Designing a minibinder against a Chloroflexota protein

The target was a pyridoxamine 5'-phosphate oxidase N-terminal domain-containing protein from unclassified Chloroflexota.

Target sequence: MNSRRTTKPKTTKKSASAGAGGPDGAAAPRATRPRMPKGYGVPKTERGMMPWATTRKMLERAQSYWLVTIDADGKPHLVGQWGAWIDERWYFEGGEDTKWARNVAREPRIAVGAESGTTAVMIEGRAERVPTVDRPTAQRITKQYGVKYGRTYKYRPKPEQWEKGGYVLTPAKVFAWDVRGFPRTVTRYQFGG

Starting binder sequence: SRRRRYFIKKLQQLFAKAQDDDTDREELLQEVKKLQKEIDDDDGNNSDLMTAAHQLLQQVRSR

Folding the sequences together gives this model.
Amino acid sequence: MNSRRTTKPKTTKKSASAGAGGPDGAAAPRATRPRMPKGYGVPKTERGMMPWATTRKMLERAQSYWLVTIDADGKPHLVGQWGAWIDERWYFEGGEDTKWARNVAREPRIAVGAESGTTAVMIEGRAERVPTVDRPTAQRITKQYGVKYGRTYKYRPKPEQWEKGGYVLTPAKVFAWDVRGFPRTVTRYQFGG
Amino acid sequence: SRRRRYFIKKLQQLFAKAQDDDTDREELLQEVKKLQKEIDDDDGNNSDLMTAAHQLLQQVRSR
């Protein structure tokens, strides 16, 4: 057993670099237990927490997202959205005259929910409209859209559409769980700069 | 089921029309709104299809 443990380091540079060394190059968030009231059964130890790579894959594969924005009176507005998870940011589109877009322009703090299979993910962060997206990123966004929406809906946007801009969520905190193994799978991810 | 297949086929047709510069935008908008009502009136769980219809509506109104 001892010799097996000493061989791990080289091939596992590893948990620290799993998200950072991934295809998108973005730094991995820190995974912790969320602070929950007593009696919810969430363990104090890290055993059973969802790895970020697992949660990221769910976000990349999610078909629909629930977007919550804040209106002028401080009331929530909820709408279904399509989108793509690229480089630890969520890209989405729609008209600037929509209620959610007007809300974002005034108050950029938003929440986003996504569900796929047995996994639920809840995101808190800030959204903004960006006037351009570089072509490599636009290509990745539209590839993900094509995978998600091309077969079922025959919607395959071109990179040129996204190069003219869109909306981007930069996450601050993400919460996730998988009902298979709940509550041991409950995990918080903190994004920090 | 047959109702979901019908809705998906209609969505596909309307997405194609939305990308065609020659399509009457007001007529297309009416078709999208009619489809949204049909989906909303259906007893099934069609939240995914309603999200797709909303995306389509945003495309028609913004383009």

All structures and outcomes here are computed predictions, and none was measured in the lab.

The first trial made the substitutions Phe15Glu/Ala52Val in the binder. Phe15, on helix 1, had rested against the target's Trp82, Tyr153 and Tyr155, and Ala52, on helix 3, against Trp82 and Tyr153. Owing to this pair, the predicted complex weakened sharply, and no reliable binding arrangement emerged. A charge among aromatic rings and a branched side chain in a tight spot could each have been responsible.

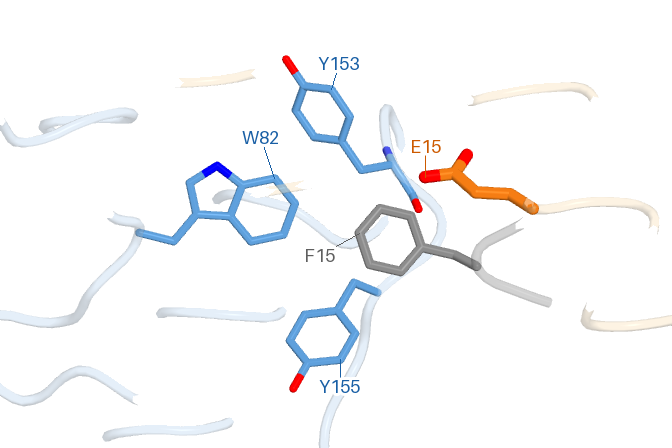
Phe15Glu beside the target's Trp82, Tyr153 and Tyr155, with the old side chain in gray, the new one in orange and target residues in blue. These views use one predicted model apiece and draw its polar contacts as dashes; the discussion ignores those that don't recur across predictions.

Next came Gln12Glu on helix 1. The glutamine had hydrogen-bonded to the backbone of the target's Thr152 and leaned on Tyr153 and Lys154. The substitution was predicted to be highly unfavorable for binding. Glu12 held no lasting contact with the target. Glutamate resembles glutamine in shape but cannot donate a hydrogen bond to a backbone carbonyl, which may explain the loss.

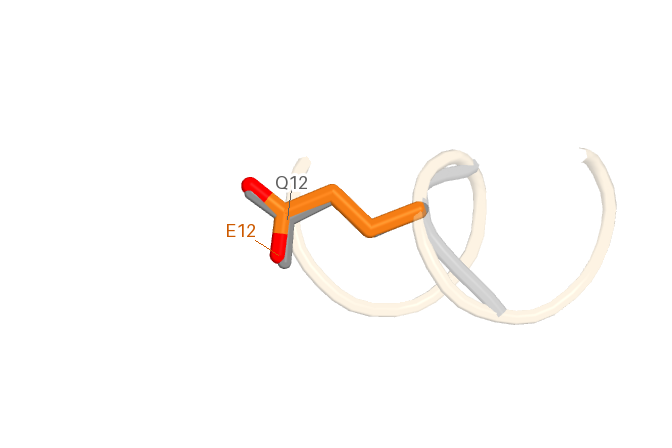
Gln12Glu, with the old binder overlaid on the new pose and no target residue near enough to draw.

Ala52Tyr replaced the methyl group that sat against the target's Trp82 and Tyr153. Predicted binding was far worse than that of the parent, the best design so far, and the binder's placement became uncertain. The space beside those two rings probably suits only a very small side chain.

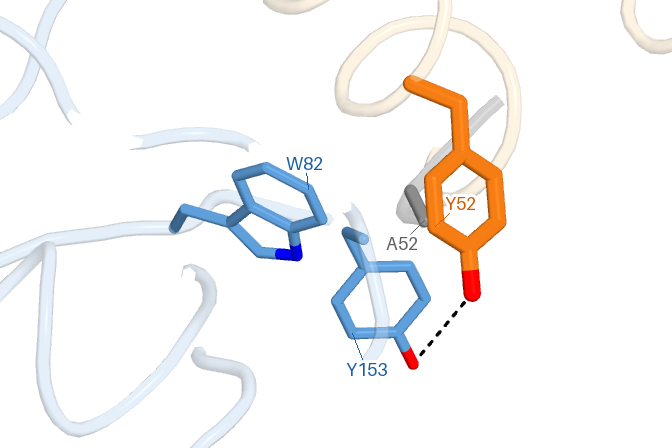
Ala52Tyr beside the target's Trp82 and Tyr153.

Phe15Lys/Gln19Ala changed the phenylalanine lying against the target's three aromatic residues and a helix 1 glutamine that only grazed Tyr155. Introduced into the binder, the pair gave a severely compromised predicted affinity, with no dependable docking. Since Gln19 had made so little contact, losing the phenyl ring was the likelier cause, though this was not tested alone.

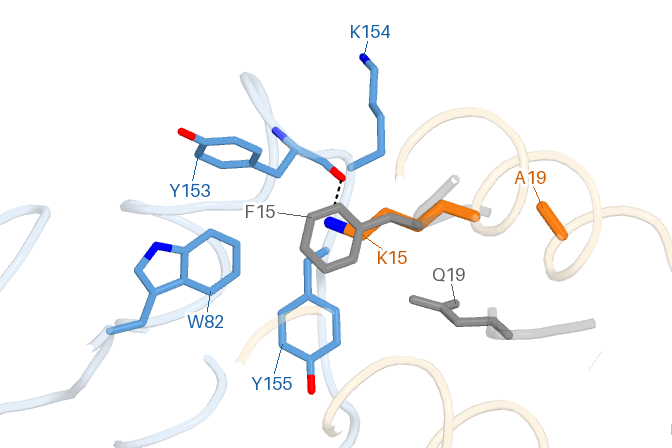
Phe15Lys/Gln19Ala near the target's Trp82, Tyr153, Lys154 and Tyr155.

Leu11Arg/His54Trp involved both contacting helices. Leu11 had touched the target's Tyr153, and His54 its Val79. With these substitutions, the modelled complex became much weaker and lacked a well-defined geometry. Arginine may have spoiled a hydrophobic contact, or tryptophan may have been too bulky.

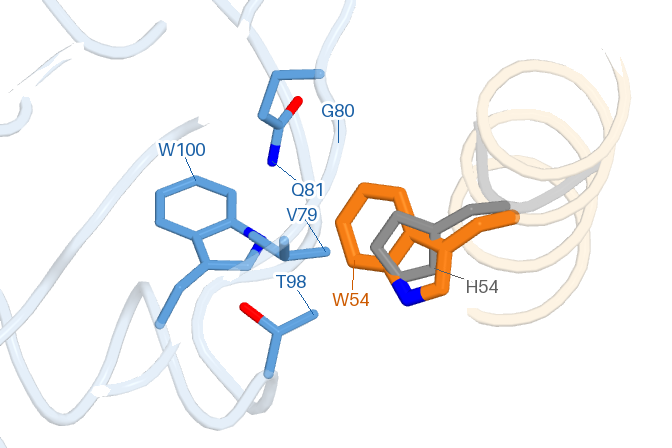
His54Trp, overlaid on the earlier design's pose, near the target's Val79, Gly80, Gln81, Thr98 and Trp100.

Gln59Leu altered a helix 3 residue that had both hydrogen-bonded to the target's Tyr155 and lain against it. It was favorable for predicted binding, and the variant became the parent. Leu59 gave up the hydrogen bond but stayed against the tyrosine, suggesting that nonpolar cover for this ring was worth more than a polar partner.

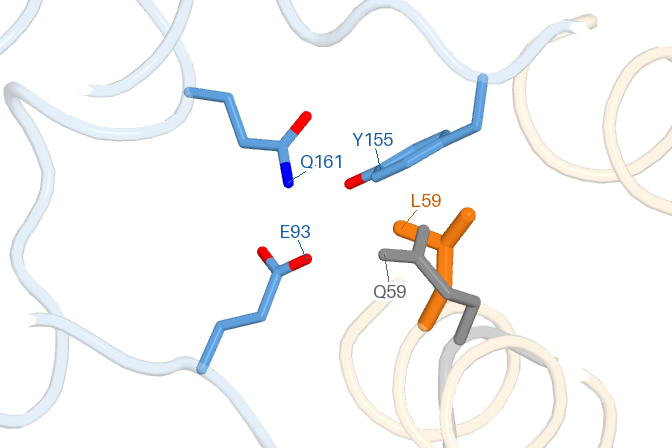
Gln59Leu near the target's Glu93, Tyr155 and Gln161.

Ala52Thr/Gln58Arg followed. Ala52 had nestled against the target's Trp82 and Tyr153, while Gln58, on helix 3, had touched Gly94 and Thr98 and hydrogen-bonded to Trp100 and the Glu93 backbone. Binding was expected to be much poorer than the parent's, and no trustworthy pose was found. Threonine may have crowded position 52, although arginine could also have upset the contacts at 58.

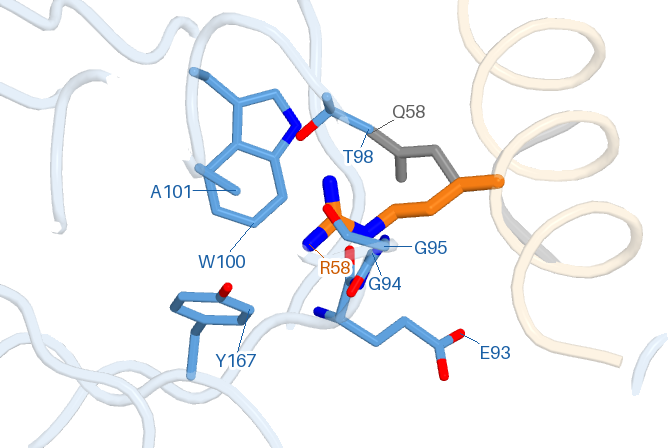
Gln58Arg, overlaid on the earlier design's pose, near the target's Glu93, Gly94, Gly95, Thr98 and Trp100.

Asp48Asn/Ala52Thr paired the same alanine substitution with one at a helix 3 aspartate that merely brushed the target's Tyr153. The computed affinity was badly compromised, and the binder again found no settled position. Both threonine variants had now fared alike, pointing toward crowding at 52 without clearing the accompanying substitutions.

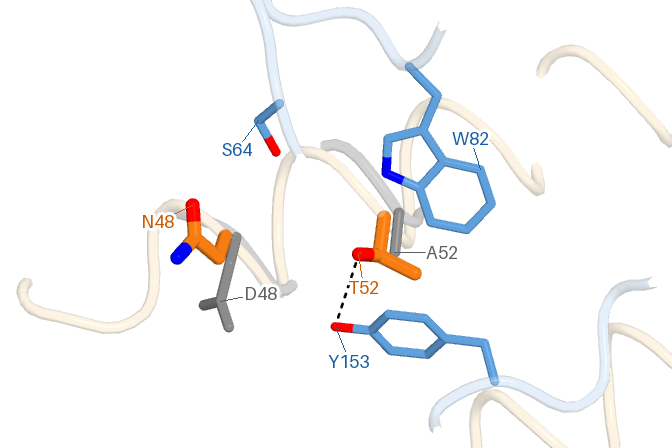
Asp48Asn/Ala52Thr near the target's Ser64, Trp82 and Tyr153.

In Ile8Leu/Gln58Tyr, the isoleucine on helix 1 had touched the target's Thr152, and the glutamine had reached Glu93, Gly94, Thr98 and Trp100. Owing to the pair, the predicted complex strengthened, and both were carried forward. Leu8 met Tyr153, while Tyr58 lay along Glu93, Gly94 and Gly95, where glycines plausibly leave the backbone open to a flat ring.

The surrounding contacts shifted too. The binder's Gln19 gained hydrogen bonds to the backbone of the target's Lys154 and Arg156, and the binder's Thr51 reached Trp82. Its Leu49, His54 and Gln55 eased away from the target's Tyr153, Val79 and Gln81, respectively. Neither substitution could be credited alone.

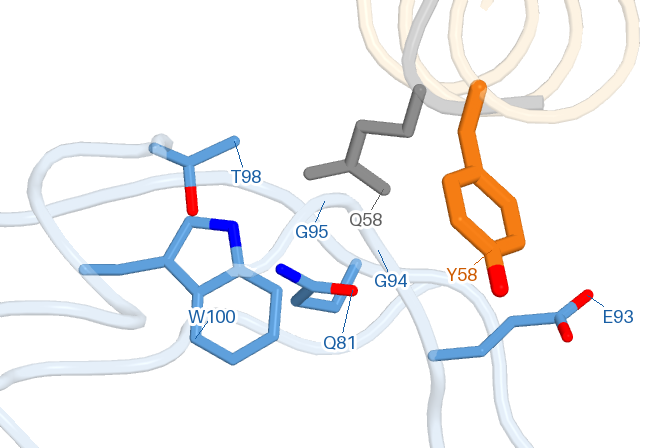
Gln58Tyr near the target's Gln81, Glu93, Gly94, Gly95, Thr98 and Trp100.

Phe15Trp/Thr51Tyr enlarged two residues. Phe15 had contacted the target's Trp82, Tyr153 and Tyr155, and Thr51, on helix 3, its Gly80, Gln81 and Trp82. The combination was predicted to be strongly unfavorable for binding, leaving the arrangement of the two proteins unresolved. Either larger ring might have pushed the closely fitting surfaces apart.

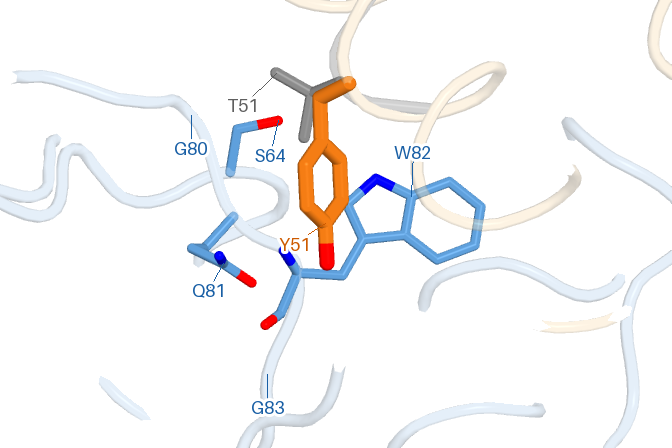
Thr51Tyr, overlaid on the earlier design's pose, near the target's Ser64, Gly80, Gln81, Trp82 and Gly83.

Ala16Leu/Ser62Lys changed one residue on helix 1 and one on helix 3, neither of which had kept a regular contact with the target. Modelled binding was better than that of the parent, and this variant took its place. Leu16 settled against the target's Lys154, and Lys62 formed a salt bridge with Glu93. The longer side chains apparently extended the interface at its edges, though their separate contributions were unknown.

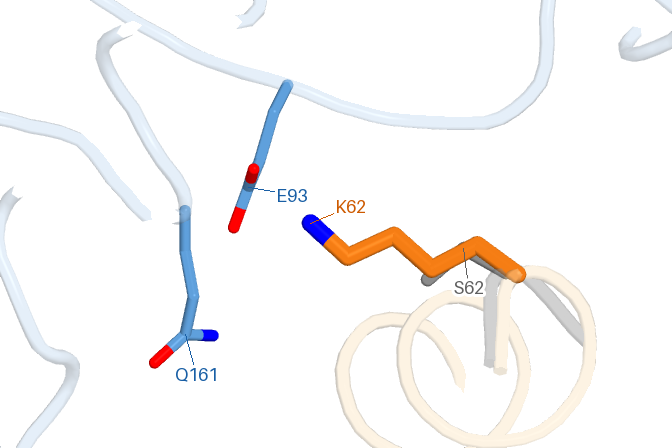
Ser62Lys near the target's Glu93 and Gln161.

Thr51Ala trimmed a side chain that, in this parent, sat against the target's Gly80 and Gln81. On its own, it lowered the predicted affinity. Ala51 touched the same two residues, so the contacts offered no clear explanation. Threonine may simply have filled the space more snugly.

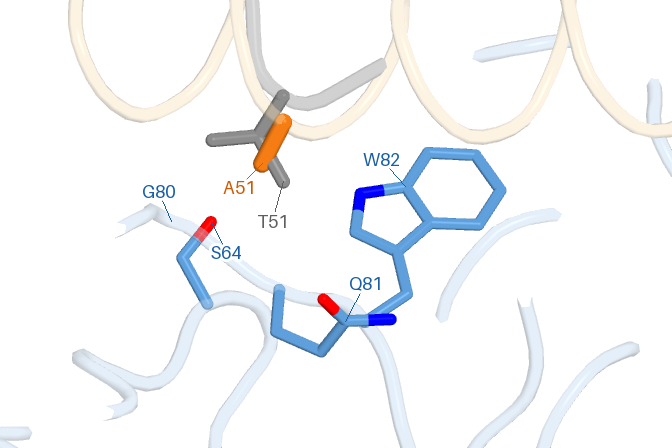
Thr51Ala near the target's Ser64, Gly80, Gln81 and Trp82.

Gln19Arg/Gln55Arg replaced two glutamines. Gln19 had touched the target's Tyr155 and hydrogen-bonded to the Lys154 and Arg156 backbone, while Gln55, on helix 3, had touched Trp82 and hydrogen-bonded to Glu93. With the two arginines, the computed complex weakened. Arg55 stayed against Trp82 and bonded to the Glu93 backbone, but Arg19 lost steady contact. A positive charge may be a poor replacement for a neutral amide beside this basic loop.

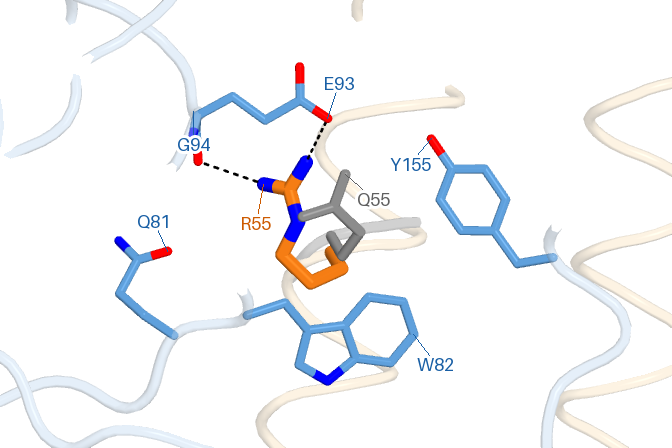
Gln55Arg near the target's Gln81, Trp82, Glu93, Gly94 and Tyr155.

Leu8Pro/Leu59Met exchanged the leucine against the target's Thr152 and Tyr153 and the one against Tyr155. The pair was very unfavorable for predicted binding. Met59 remained on Tyr155, but Pro8 only skimmed Thr152, and the salt bridge from the binder's Lys62 to the target's Glu93 disappeared. Proline disrupts helical hydrogen bonding, making it the more obvious suspect, although methionine may have contributed.

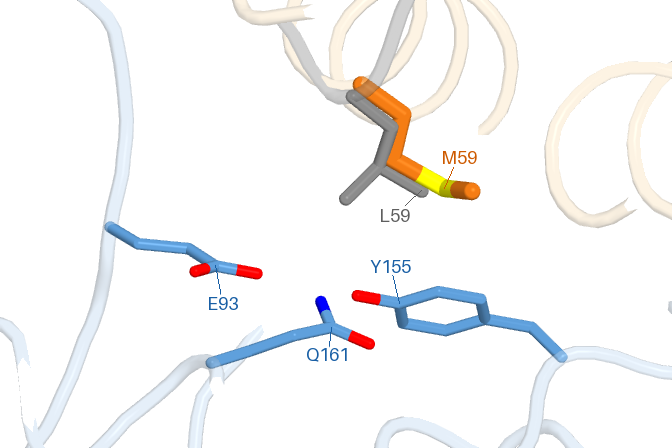
Leu59Met near the target's Glu93, Tyr155 and Gln161.

Leu49Pro/Tyr58Gln changed a helix 3 leucine that by now scarcely reached the target's Tyr153, along with the tyrosine covering Glu93, Gly94 and Gly95. Expected binding fell far below the parent's. Pro49 remained marginal, while Gln58 touched Gly94 and hydrogen-bonded to Trp100. The binder's His54 and Gln55 regained contacts with the target's Val79 and Gln81, but its Gln19 and Gln55 lost hydrogen bonds to Arg156 and Glu93, respectively. Losing the ring, distorting the helix, or both could account for the result.

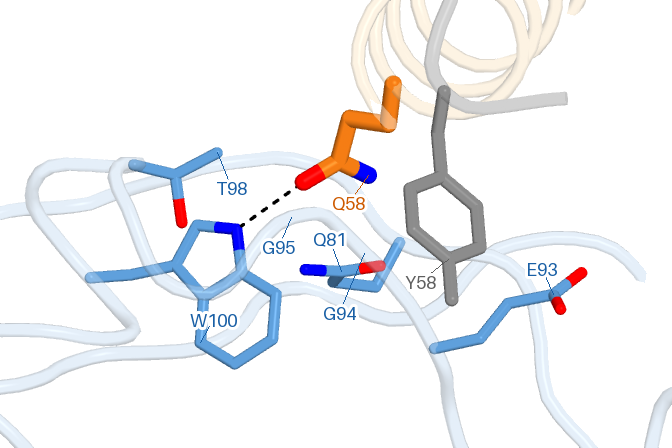
Tyr58Gln near the target's Gln81, Glu93, Gly94, Gly95, Thr98 and Trp100.

Leu11Tyr/Leu49Tyr replaced two leucines near the target's Tyr153, the first firmly against it and the second only just in reach. Introduced together, they greatly reduced the predicted affinity, and no convincing complex formed. There was probably too little room for extra rings, either at the interface or between the binder's own helices.

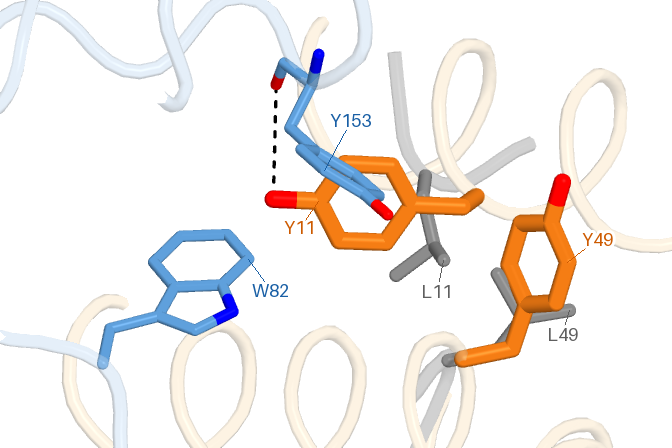
Leu11Tyr/Leu49Tyr near the target's Trp82 and Tyr153.

Ala52Ser/Lys62Arg changed the alanine against the target's Trp82 and Tyr153 and the lysine paired with Glu93. Owing to these substitutions, the modelled complex weakened. Ser52 kept both aromatic neighbors and Arg62 kept the salt bridge, so no lost contact explained the decline. Burying a hydroxyl at 52 may have carried a cost, or arginine may have fitted less well.

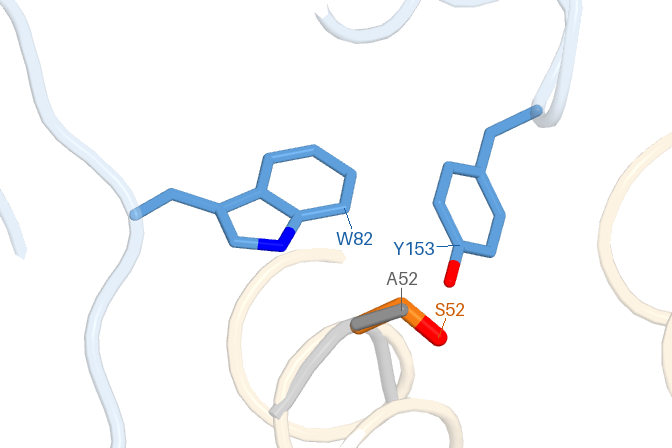
Ala52Ser beside the target's Trp82 and Tyr153.

The best design overall carried Ile8Leu/Ala16Leu/Gln58Tyr/Gln59Leu/Ser62Lys. It was predicted to bind far better than the starting design, with a confidently modelled interface.

Final binder sequence: SRRRRYFLKKLQQLFLKAQDDDTDREELLQEVKKLQKEIDDDDGNNSDLMTAAHQLLYLVRKR

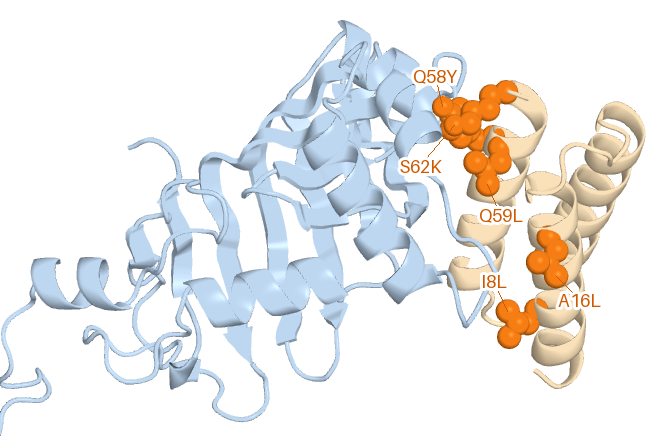
The whole final complex, with the target in pale blue, the binder in pale orange and side chains that differ from the start as orange spheres.

The predictions favored close, nonpolar packing on the target's Trp82, Tyr153 and Tyr155. The binder supplied this through Leu8, Leu11, Phe15, Ala52 and Leu59, with leucine preferred to glutamine at 59. Every variant that replaced Leu11, Phe15 or Ala52 fared worse, though most carried a second substitution. Along the target's Gly80 and Gln81, threonine at binder position 51 was preferred to alanine.

Around that center, the favored design used neutral amides at 12 and 19 to hydrogen-bond to the backbone of the target's loop from Thr152 to Arg156, with Leu16 against the target's Lys154. On helix 3, Tyr58 covered the target's Glu93 to Gly95, and Gln55 and Lys62 both engaged Glu93. The binder's Arg61 formed a salt bridge with the target's Asp97, and its Ser47 touched Trp66, but neither was varied.

The predictions argued most directly against glutamate at binder position 12 and a bulky ring at 52. On the evidence of paired substitutions, they also discouraged charges at 11, 15 and 19, larger side chains at 11, 15 and 51, and proline within either contacting helix.